# Minibinder variants against a Fido domain-containing protein

The binder covers an exposed strand and its flanking loops on a Fido domain-containing protein from Orbiliaceae. In the starting design, the first strand of the 63-residue minibinder pairs with that target strand, while its first helix lies against nearby hydrophobic and charged side chains. All structures and binding outcomes here come from computation, and none is measured.

Target sequence: MDHETLNFPLKLAAKSHQLPEFKSLVSGRTTTRHPSLYKSDPNSTDTLNDTYERAITLMIAIRSHCKYTPEEPLSQAIQTELINLIYGSNFIEYAGTDYTTTTAICTKLFNEYVSPEEILNTLQTTTTTTTTDENTSGTTTTAVDKKGGMEVIQHAKALTYFLQKFYIEEEPLTEFLILQTHRILCEGTTHSDGTPWQEWAGIYRTHEIAASSIPPTININPSRLQKKSIFIRATAVPKYMTDMVEDFKSLTGEAEIGNFDVIDPFEIAAWLCTRFVNIHPFADGNGRVCRILLSGVLMRYTGLVACIGDEGETDSTAGGGRDEYLGIVNKANKIFHDEDGEVDVEAQTSHVRLTELVVRKVLECAERLVEVVIKAGDVEGE

Starting binder: MSREFYLGEGSSDEMWKAFLDLVDAYDDMMEKGTEESREEFERLKKELIDRWGDLKNPLKILD

This is the structural model for those sequences.
């Protein structure tokens, strides 16, 4: 029940109506802790500060106008953002389905009281002309997508659960919340090694993990990449997760007592995501949980999200937004380890490049939402 | 597509080093694409399996 998806975009719209206006964040510099590390093109006239200031300006404007925006148009805009978020997050992992199928699944999940089995059976029937069931002759192309369909459904449920607890109910971030989010995400899905979900969903891994840092879909000079990603040794995972949650609590403490001027929500969201993904606490599903956490932090402290990995950022031959995100995350791995145990939380830098991406993607979300709230607000008039 | 490498819980420093050497050899094989780099990867893989194949979580390599 606590991960029920029916009417969830409407619940998010209703929550946004209840929230107070933002105080201005422009009066003090929200510190980019390491401005020299944010530069990506010295010839560009756009800086992280310019992008940040535009994002903050729109964030404030959207919050002010939300109170006068009818819930239905706002709910529809939010539903689109959630669908894009789920699609992109799965696409980064080569999980889930194509965008059209993801949209169809999520639309049913958010608007109809139907079971996952009913959703998948309906889509299987409508997408094939040669289909058979498992007990009759013939082959079906839509049966191939049951795994991907479950990945979409469970991602939507896990995202709903986390946003319900962390954003709507304003619960603190806890290890229990993260473990439960992972359990919902992975329930009914199969690990790539065939291990049943019951053995690893919602459970910290007990084995060592490392990953090749050479992305299979990007044509980058391999000699310039960090060769491998190394994750926290399994025996230390519980302590690193406890410390991460406590550090997050410290970083957000001033905002929880109303002092929003002293935090940078984009940096904090990127910091949490970068810490989490480099701890890599689960056997599988770490990337998708990471992006759910990112979304929850952004939603709670800005009312916006960063939709990373959607098809709109890339051509199919270059990899685009997926490969940019993965490149950033892979490069952060060495910095994470170099700073581990050597640098206080406030001085850490492994998340700097991800912060730049997050600000850009939040600005894109803000630009879409401001059109909805301004247009709807104008109709409601004065 | 990144390849993930898994090996046993609570590993000794020797096993941990061998594990990381295997991942480095994989990256080297993917970068160079030579028969020699593939043979080195396969040699390290076999050596790791021979030494630590009886662990609760033996070596796995996933796509």
């Amino acid at each position: 029940m606590d991960h029920e998806t029916l009417n969830f975009p409407l619940k998010l719209a209703a929550k946004s109506h209840q929230l107070p206006e933002f105080k201005s964040l422009v009066s003090g510099r929200t510190t980019t802790r390491h401005p020299s590390l944010y530069k990506s093109d010295p010839n560009s006239t756009d800086t992280l500060n310019d992008t940040y200031e535009r994002a903050i300006t729109l964030m404030i404007a959207i919050r002010s106008h939300c109170k006068y925006t009818p819930e239905e148009p706002l709910s529809q805009a939010i539903q689109t953002e959630l669908i894009n978020l789920i699609y992109g997050s799965n696409f980064i992992e080569y999980a889930g389905t194509d965008y059209t199928t993801t949209t169809a699944i999520c639309t049913k999940l958010f608007n109809e009281y139907v079971s996952p089995e009913e959703i998948l059976n309906t889509l299987q029937t409508t997408t094939t002309t040669t289909t058979t069931d498992e007990n009759t002759s013939g082959t079906t192309t839509t049966a191939v997508d049951k795994k991907g369909g479950m990945e979409v459904i469970q991602h939507a449920k896990a995202l709903t659960y986390f946003l319900q607890k962390f954003y709507i109910e304003e619960e603190p971030l806890t290890e229990f919340l993260i473990l439960q989010t992972h359990r919902i995400l992975c329930e009914g899905t199969t690990h790539s090694d065939g291990t049943p979900w019951q053995e690893w969903a919602g459970i910290y891994r007990t084995h060592e993990i490392a990953a090749s840092s050479i992305p299979p879909t990007i044509n980058i000079n391999p000699s310039r990449l960090q060769k491998k990603s190394i994750f926290i040794r399994a025996t230390a995972v519980p302590k690193y997760m406890t410390d991460m949650v406590e550090d997050f609590k410290s970083l957000t403490g001033e905002a929880e007592i109303g002092n929003f001027d002293v935090i940078d929500p984009f940096e904090i969201a990127a910091w949490l995501c970068t810490r989490f993904v480099n701890i890599h606490p689960f056997a599988d599903g770490n990337g998708r949980v990471c992006r759910i956490l990112l979304s929850g932090v952004l939603m709670r402290y800005t009312g916006l999200v960063a939709c990373i990995g959607d098809e709109g950022e890339t051509d199919s031959t270059a990899g685009g937004g997926r490969d940019e995100y993965l490149g950033i995350v892979n490069k952060a791995n060495k910095i994470f380890h170099d700073e581990d145990g050597e640098v206080d939380v406030e001085a850490q830098t492994s998340h700097v490049r991800l912060t730049e991406l997050v600000v850009r993607k939040v600005l894109e979300c803000a630009e879409r939402l401001v059109e909805v709230v301004i247009k709807a607000g104008d109709v409601e008039g004065e | 597509m990144s390849r993930e490498f898994y090996l046993g819980e609570g590993s000794s420093d020797e096993m941990w080093k061998a594990f990381l050497d295997l991942v480095d050899a994989y990256d080297d094989m993917m970068e160079k694409g030579t028969e020699e780099s593939r043979e080195e990867f396969e040699r390290l893989k076999k050596e790791l399996i021979d030494r630590w194949g009886d662990l609760k979580n033996p070596l796995k390599i996933l796509d």

Each trial changes the parent sequence, meaning the best binder up to that point.

## Trial 1: E to Q at position 9 and D to P at position 63

Both changes fall in binder loops, where E9 rests against target T206 and D63 has no stable contact with the target. Predicted binding is greatly reduced, and the parent sequence stays. The variant cannot be placed reliably on the target. Losing two negative charges or restricting the backbone with proline could matter, but the effects cannot be separated.

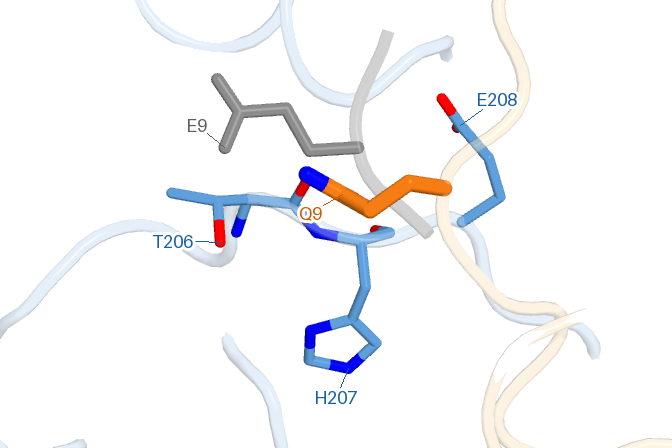
E to Q at position 9 near target T206, H207 and E208, with the old side chain gray, the new one orange and target residues blue. Throughout, dashed lines are the polar contacts of just the one model drawn; only those that persist from model to model count as bonds in the text.

## Trial 2: R to K at position 3

Binder R3, in the opening loop, shares a backbone hydrogen bond with target S212. Predicted binding is essentially unchanged, so lysine is not adopted. K3 keeps both the bond and the positive charge, which probably explains the tolerance. Elsewhere, binder S11 loses hydrogen bonds to target E208 and R233 at no evident net cost.

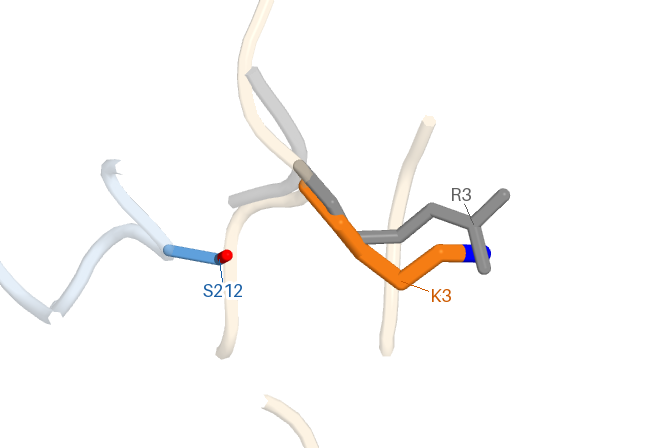
R to K at position 3, with target S212.

## Trial 3: E to F at position 4 and D to Y at position 27

On the binder strand, E4 only grazes target A210 and A211. On the helix, D27 lies against target K227 and hydrogen-bonds to S212 and the K228 backbone. Predicted affinity decreases, and both changes are dropped. No dependable model of the complex emerges. Tyrosine may be too bulky for the polar site around position 27, although the phenylalanine could also be responsible.

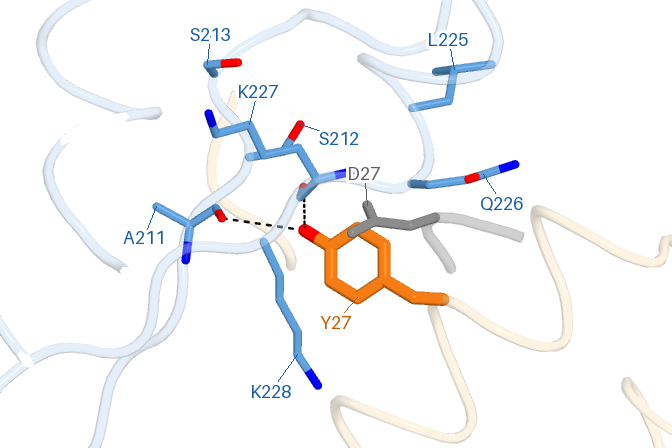
D to Y at position 27, with target A211 to S213 and L225 to K228.

## Trial 4: Y to N at position 6 and D to Q at position 28

Binder Y6 reaches from the strand to target H191, H207 and I209, while helix residue D28 makes no consistent contact. The pair reduces predicted binding and is discarded. The binder's placement becomes uncertain. Loss of the aromatic ring is a plausible cause, but neither change is tested alone.

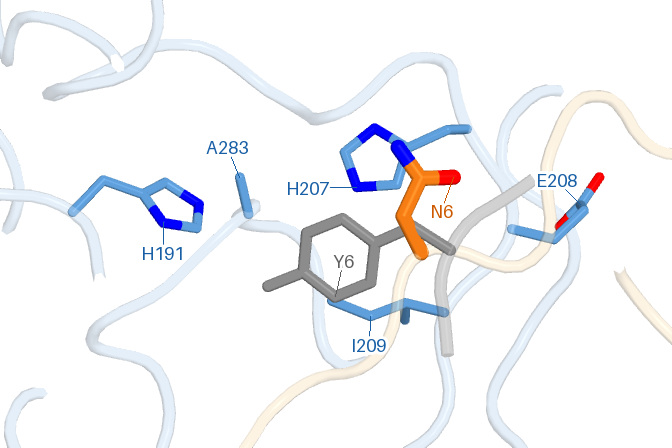
Y to N at position 6, near target H191, H207 and I209.

## Trial 5: Y to H at position 6

Histidine replaces the same binder tyrosine that sits against target H191, H207 and I209. Predicted binding is improved, and H6 enters the parent sequence. It gives up target H191 but stays against H207 and I209, adding a hydrogen bond to H207. Binder E4 also gains a hydrogen bond to target H280. The smaller ring seems to suit this partly polar patch by combining flat packing with a well-placed nitrogen.

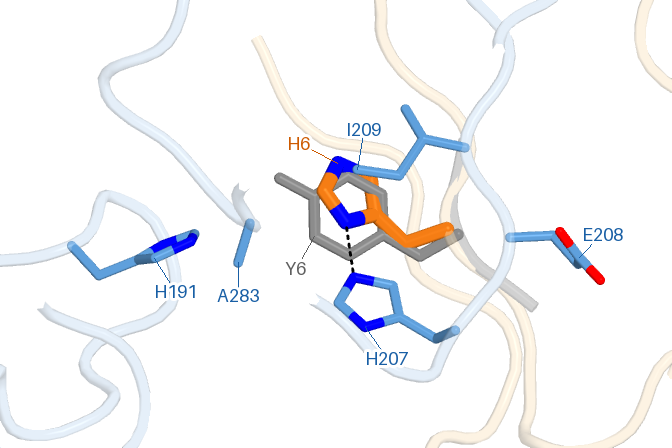
Y to H at position 6, near target H191, H207 and I209.

## Trial 6: R to K at position 3

With H6 in place, lysine again replaces binder R3, whose backbone pairs with target S212. Predicted affinity stays about level, and R3 remains. K3 makes the same bond, as expected of a contact that does not use the side chain.

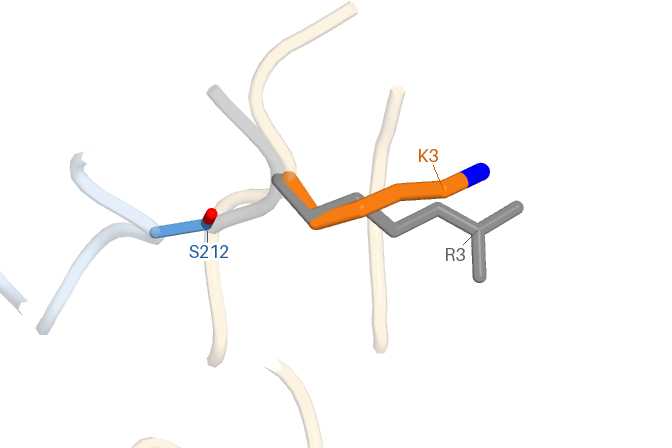
R to K at position 3, beside target S212.

## Trial 7: D to N at position 27

This change removes the charge from binder D27, which touches target S212 and K227 and hydrogen-bonds to S212 and the K228 backbone. Predicted binding is about the same, and the parent sequence stands.

N27 keeps the contacts with target K227 and K228 but loses S212, and the binder shifts. Its strand slips by two residues, so binder M1 and R3 take over the backbone bonds to target S212 and A210 from binder R3 and F5. The new pairing may compensate for what is lost.

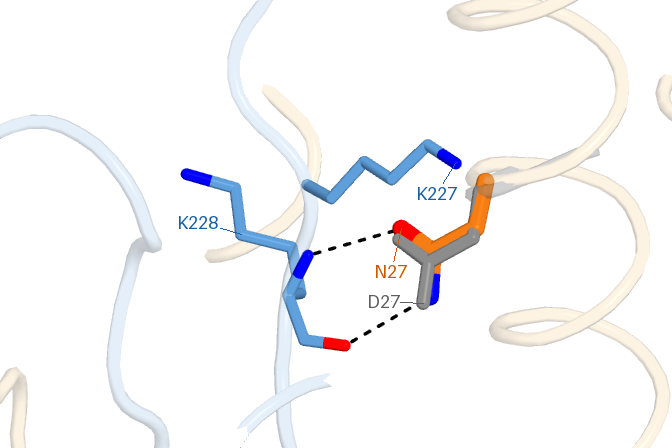
D to N at position 27 near target K227 and K228, with the old binder overlaid on the new pose.

## Trial 8: D to P at position 27

Proline now replaces binder D27, the helix's hydrogen-bonding partner for target S212 and K228. Predicted affinity decreases, so aspartate stays. P27 touches only target K227, and binder F19, L20 and N57 each lose a contact. Proline cannot supply aspartate's hydrogen bonds and probably distorts the helix, whereas asparagine keeps a polar side chain and an ordinary backbone.

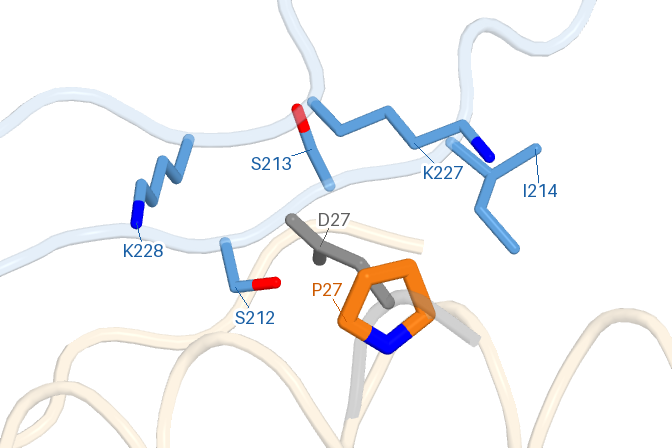
D to P at position 27, with target S212 to I214, K227 and K228.

## Trial 9: D to G at position 13

Near the start of the binder helix, D13 forms a salt bridge with target R233. Predicted binding is sharply reduced with glycine, which is not kept. The variant has no reliable bound arrangement. Glycine removes the charge pairing and may also loosen the helix, either of which could account for the drop.

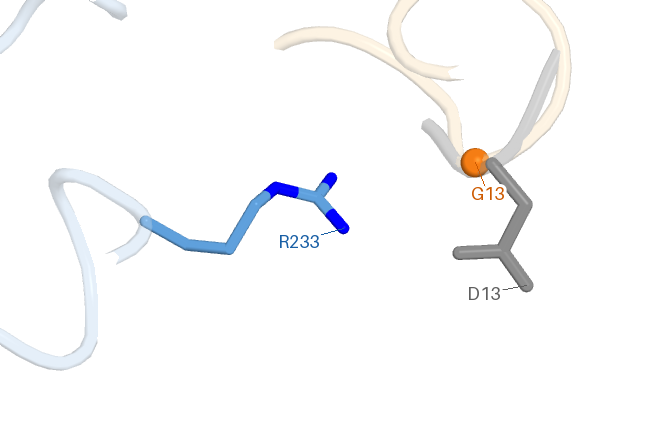
D to G at position 13 near target R233, with the variant overlaid on the earlier design's pose.

## Trial 10: L to R at position 7 and L to I at position 20

Binder strand residue L7 bonds backbone to backbone with target E208, and helix residue L20 lies against target K228 and I230. A large decrease in predicted affinity follows, and neither change carries forward. Where this variant sits is unclear. Arginine may fit poorly in place of a hydrophobic residue, or beta-branched isoleucine may unsettle the helix.

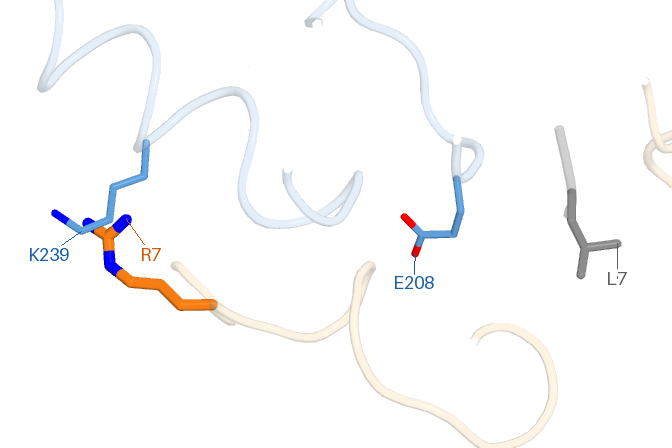
L to R at position 7 near target E208 and K239, with the variant overlaid on the earlier design's pose.

## Trial 11: L to F at position 7

Binder L7, the backbone partner of target E208, becomes phenylalanine. Predicted affinity increases, and F7 joins the parent sequence. The bond to E208 persists, and the backbone of binder S12 gains a hydrogen bond to target R233. The ring adds no target contact of its own, so it may act indirectly by steadying the binder's strand and adjoining loop.

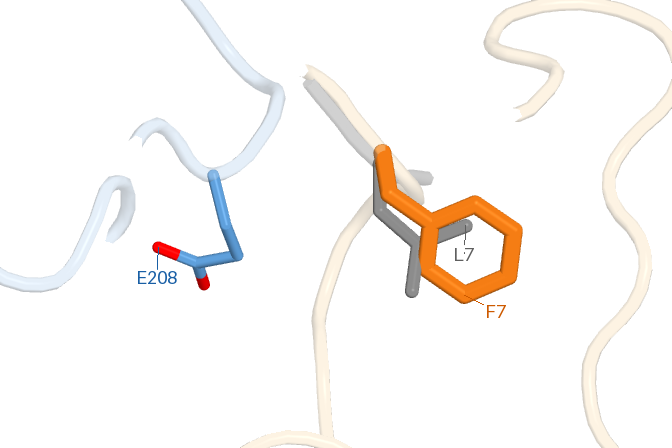
L to F at position 7, with target E208.

## Trial 12: F to E at position 19

From the binder helix, F19 covers target E208, I209 and A210. Glutamate leaves predicted binding roughly unchanged and is not adopted. E19 has no lasting target contact, and binder W16 loses its contact with target I230. Meanwhile, binder F7 settles against target E208, and binder E9 engages target T206 and H207. These gains may offset the lost packing.

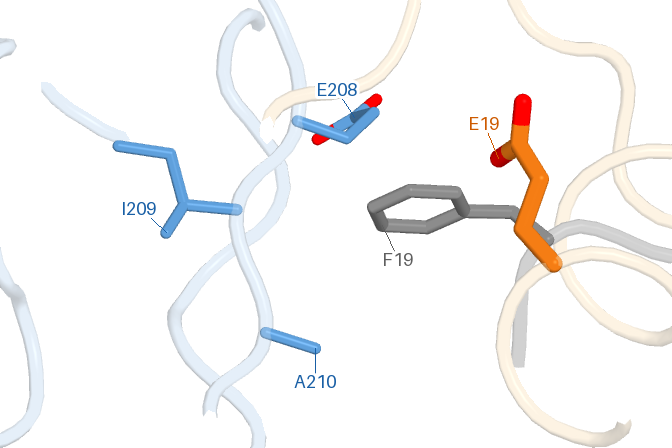
F to E at position 19, with target E208, I209 and A210.

## Trial 13: R to K at position 3 and E to I at position 31

Binder R3 hydrogen-bonds through its backbone to target S212, and helix residue E31 forms a salt bridge with target K227. Together the changes improve predicted binding, and both pass into the parent sequence. K3 preserves the bonds to S212, while I31 trades the salt bridge for hydrophobic contact with target L225. Because lysine alone makes little difference in earlier parents, that packing is the likelier cause, though I31 is never tested separately.

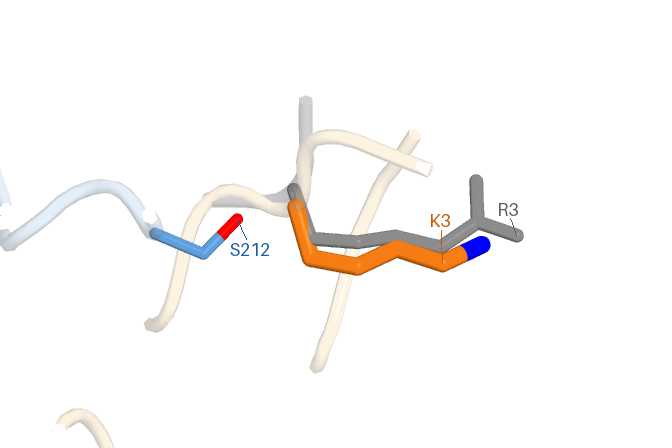
R to K at position 3, next to target S212.

## Trial 14: E to F at position 9

Binder loop residue E9 only brushes target T206 and H207 in the current parent. There is no appreciable change in predicted binding, and E9 stays. F9 makes just a glancing contact with T206, so the ring probably finds little surface to bury. Binder D27 gains contact with target I214 without evident benefit.

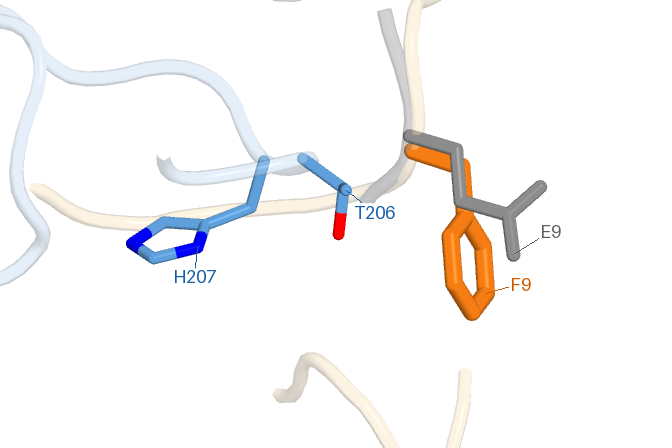
E to F at position 9, with target T206 and H207.

## The resulting design

The best design comes from trial 13, and its predicted binding is greatly improved over the start. It carries R to K at position 3, Y to H at position 6, L to F at position 7 and E to I at position 31.

Final binder: MSKEFHFGEGSSDEMWKAFLDLVDAYDDMMIKGTEESREEFERLKKELIDRWGDLKNPLKILD

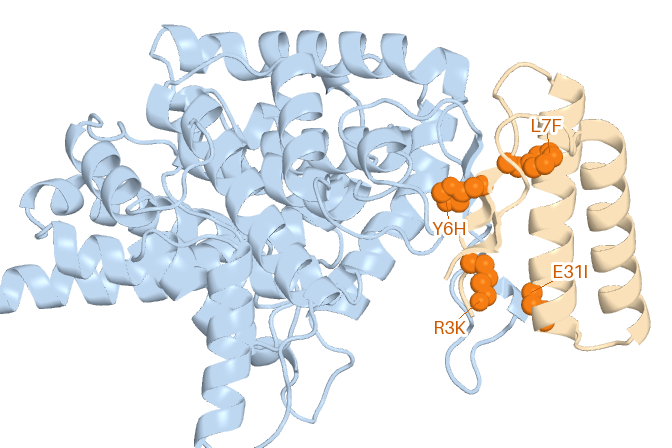
The final complex, with the target pale blue, the binder pale orange and side chains that differ from the start as orange spheres.

## What this target wants from a binder

The predictions favor backbone pairing of binder positions 3, 5, 7 and 10 with target S212, A210, E208 and T206. Along this stretch, they prefer histidine at 6, which both packs and hydrogen-bonds, and phenylalanine at 7. Position 3 accepts arginine or lysine, and position 9 accepts glutamate or phenylalanine.

On the binder helix, the favored design has aspartate at 13 facing target R233, a small polar residue at 27 and probably a hydrophobic one at 31 for target L225. Binder W16, F19 and L20 supply packing, although F19 can give way to glutamate. Binder D24 and K60 form salt bridges with target K228 and D193, but their importance is untested.

The predictions argue against glycine at 13 and proline at 27. They also disfavor the binder combinations Q9 with P63, F4 with Y27, N6 with Q28, and R7 with I20, without showing which member of each pair is responsible.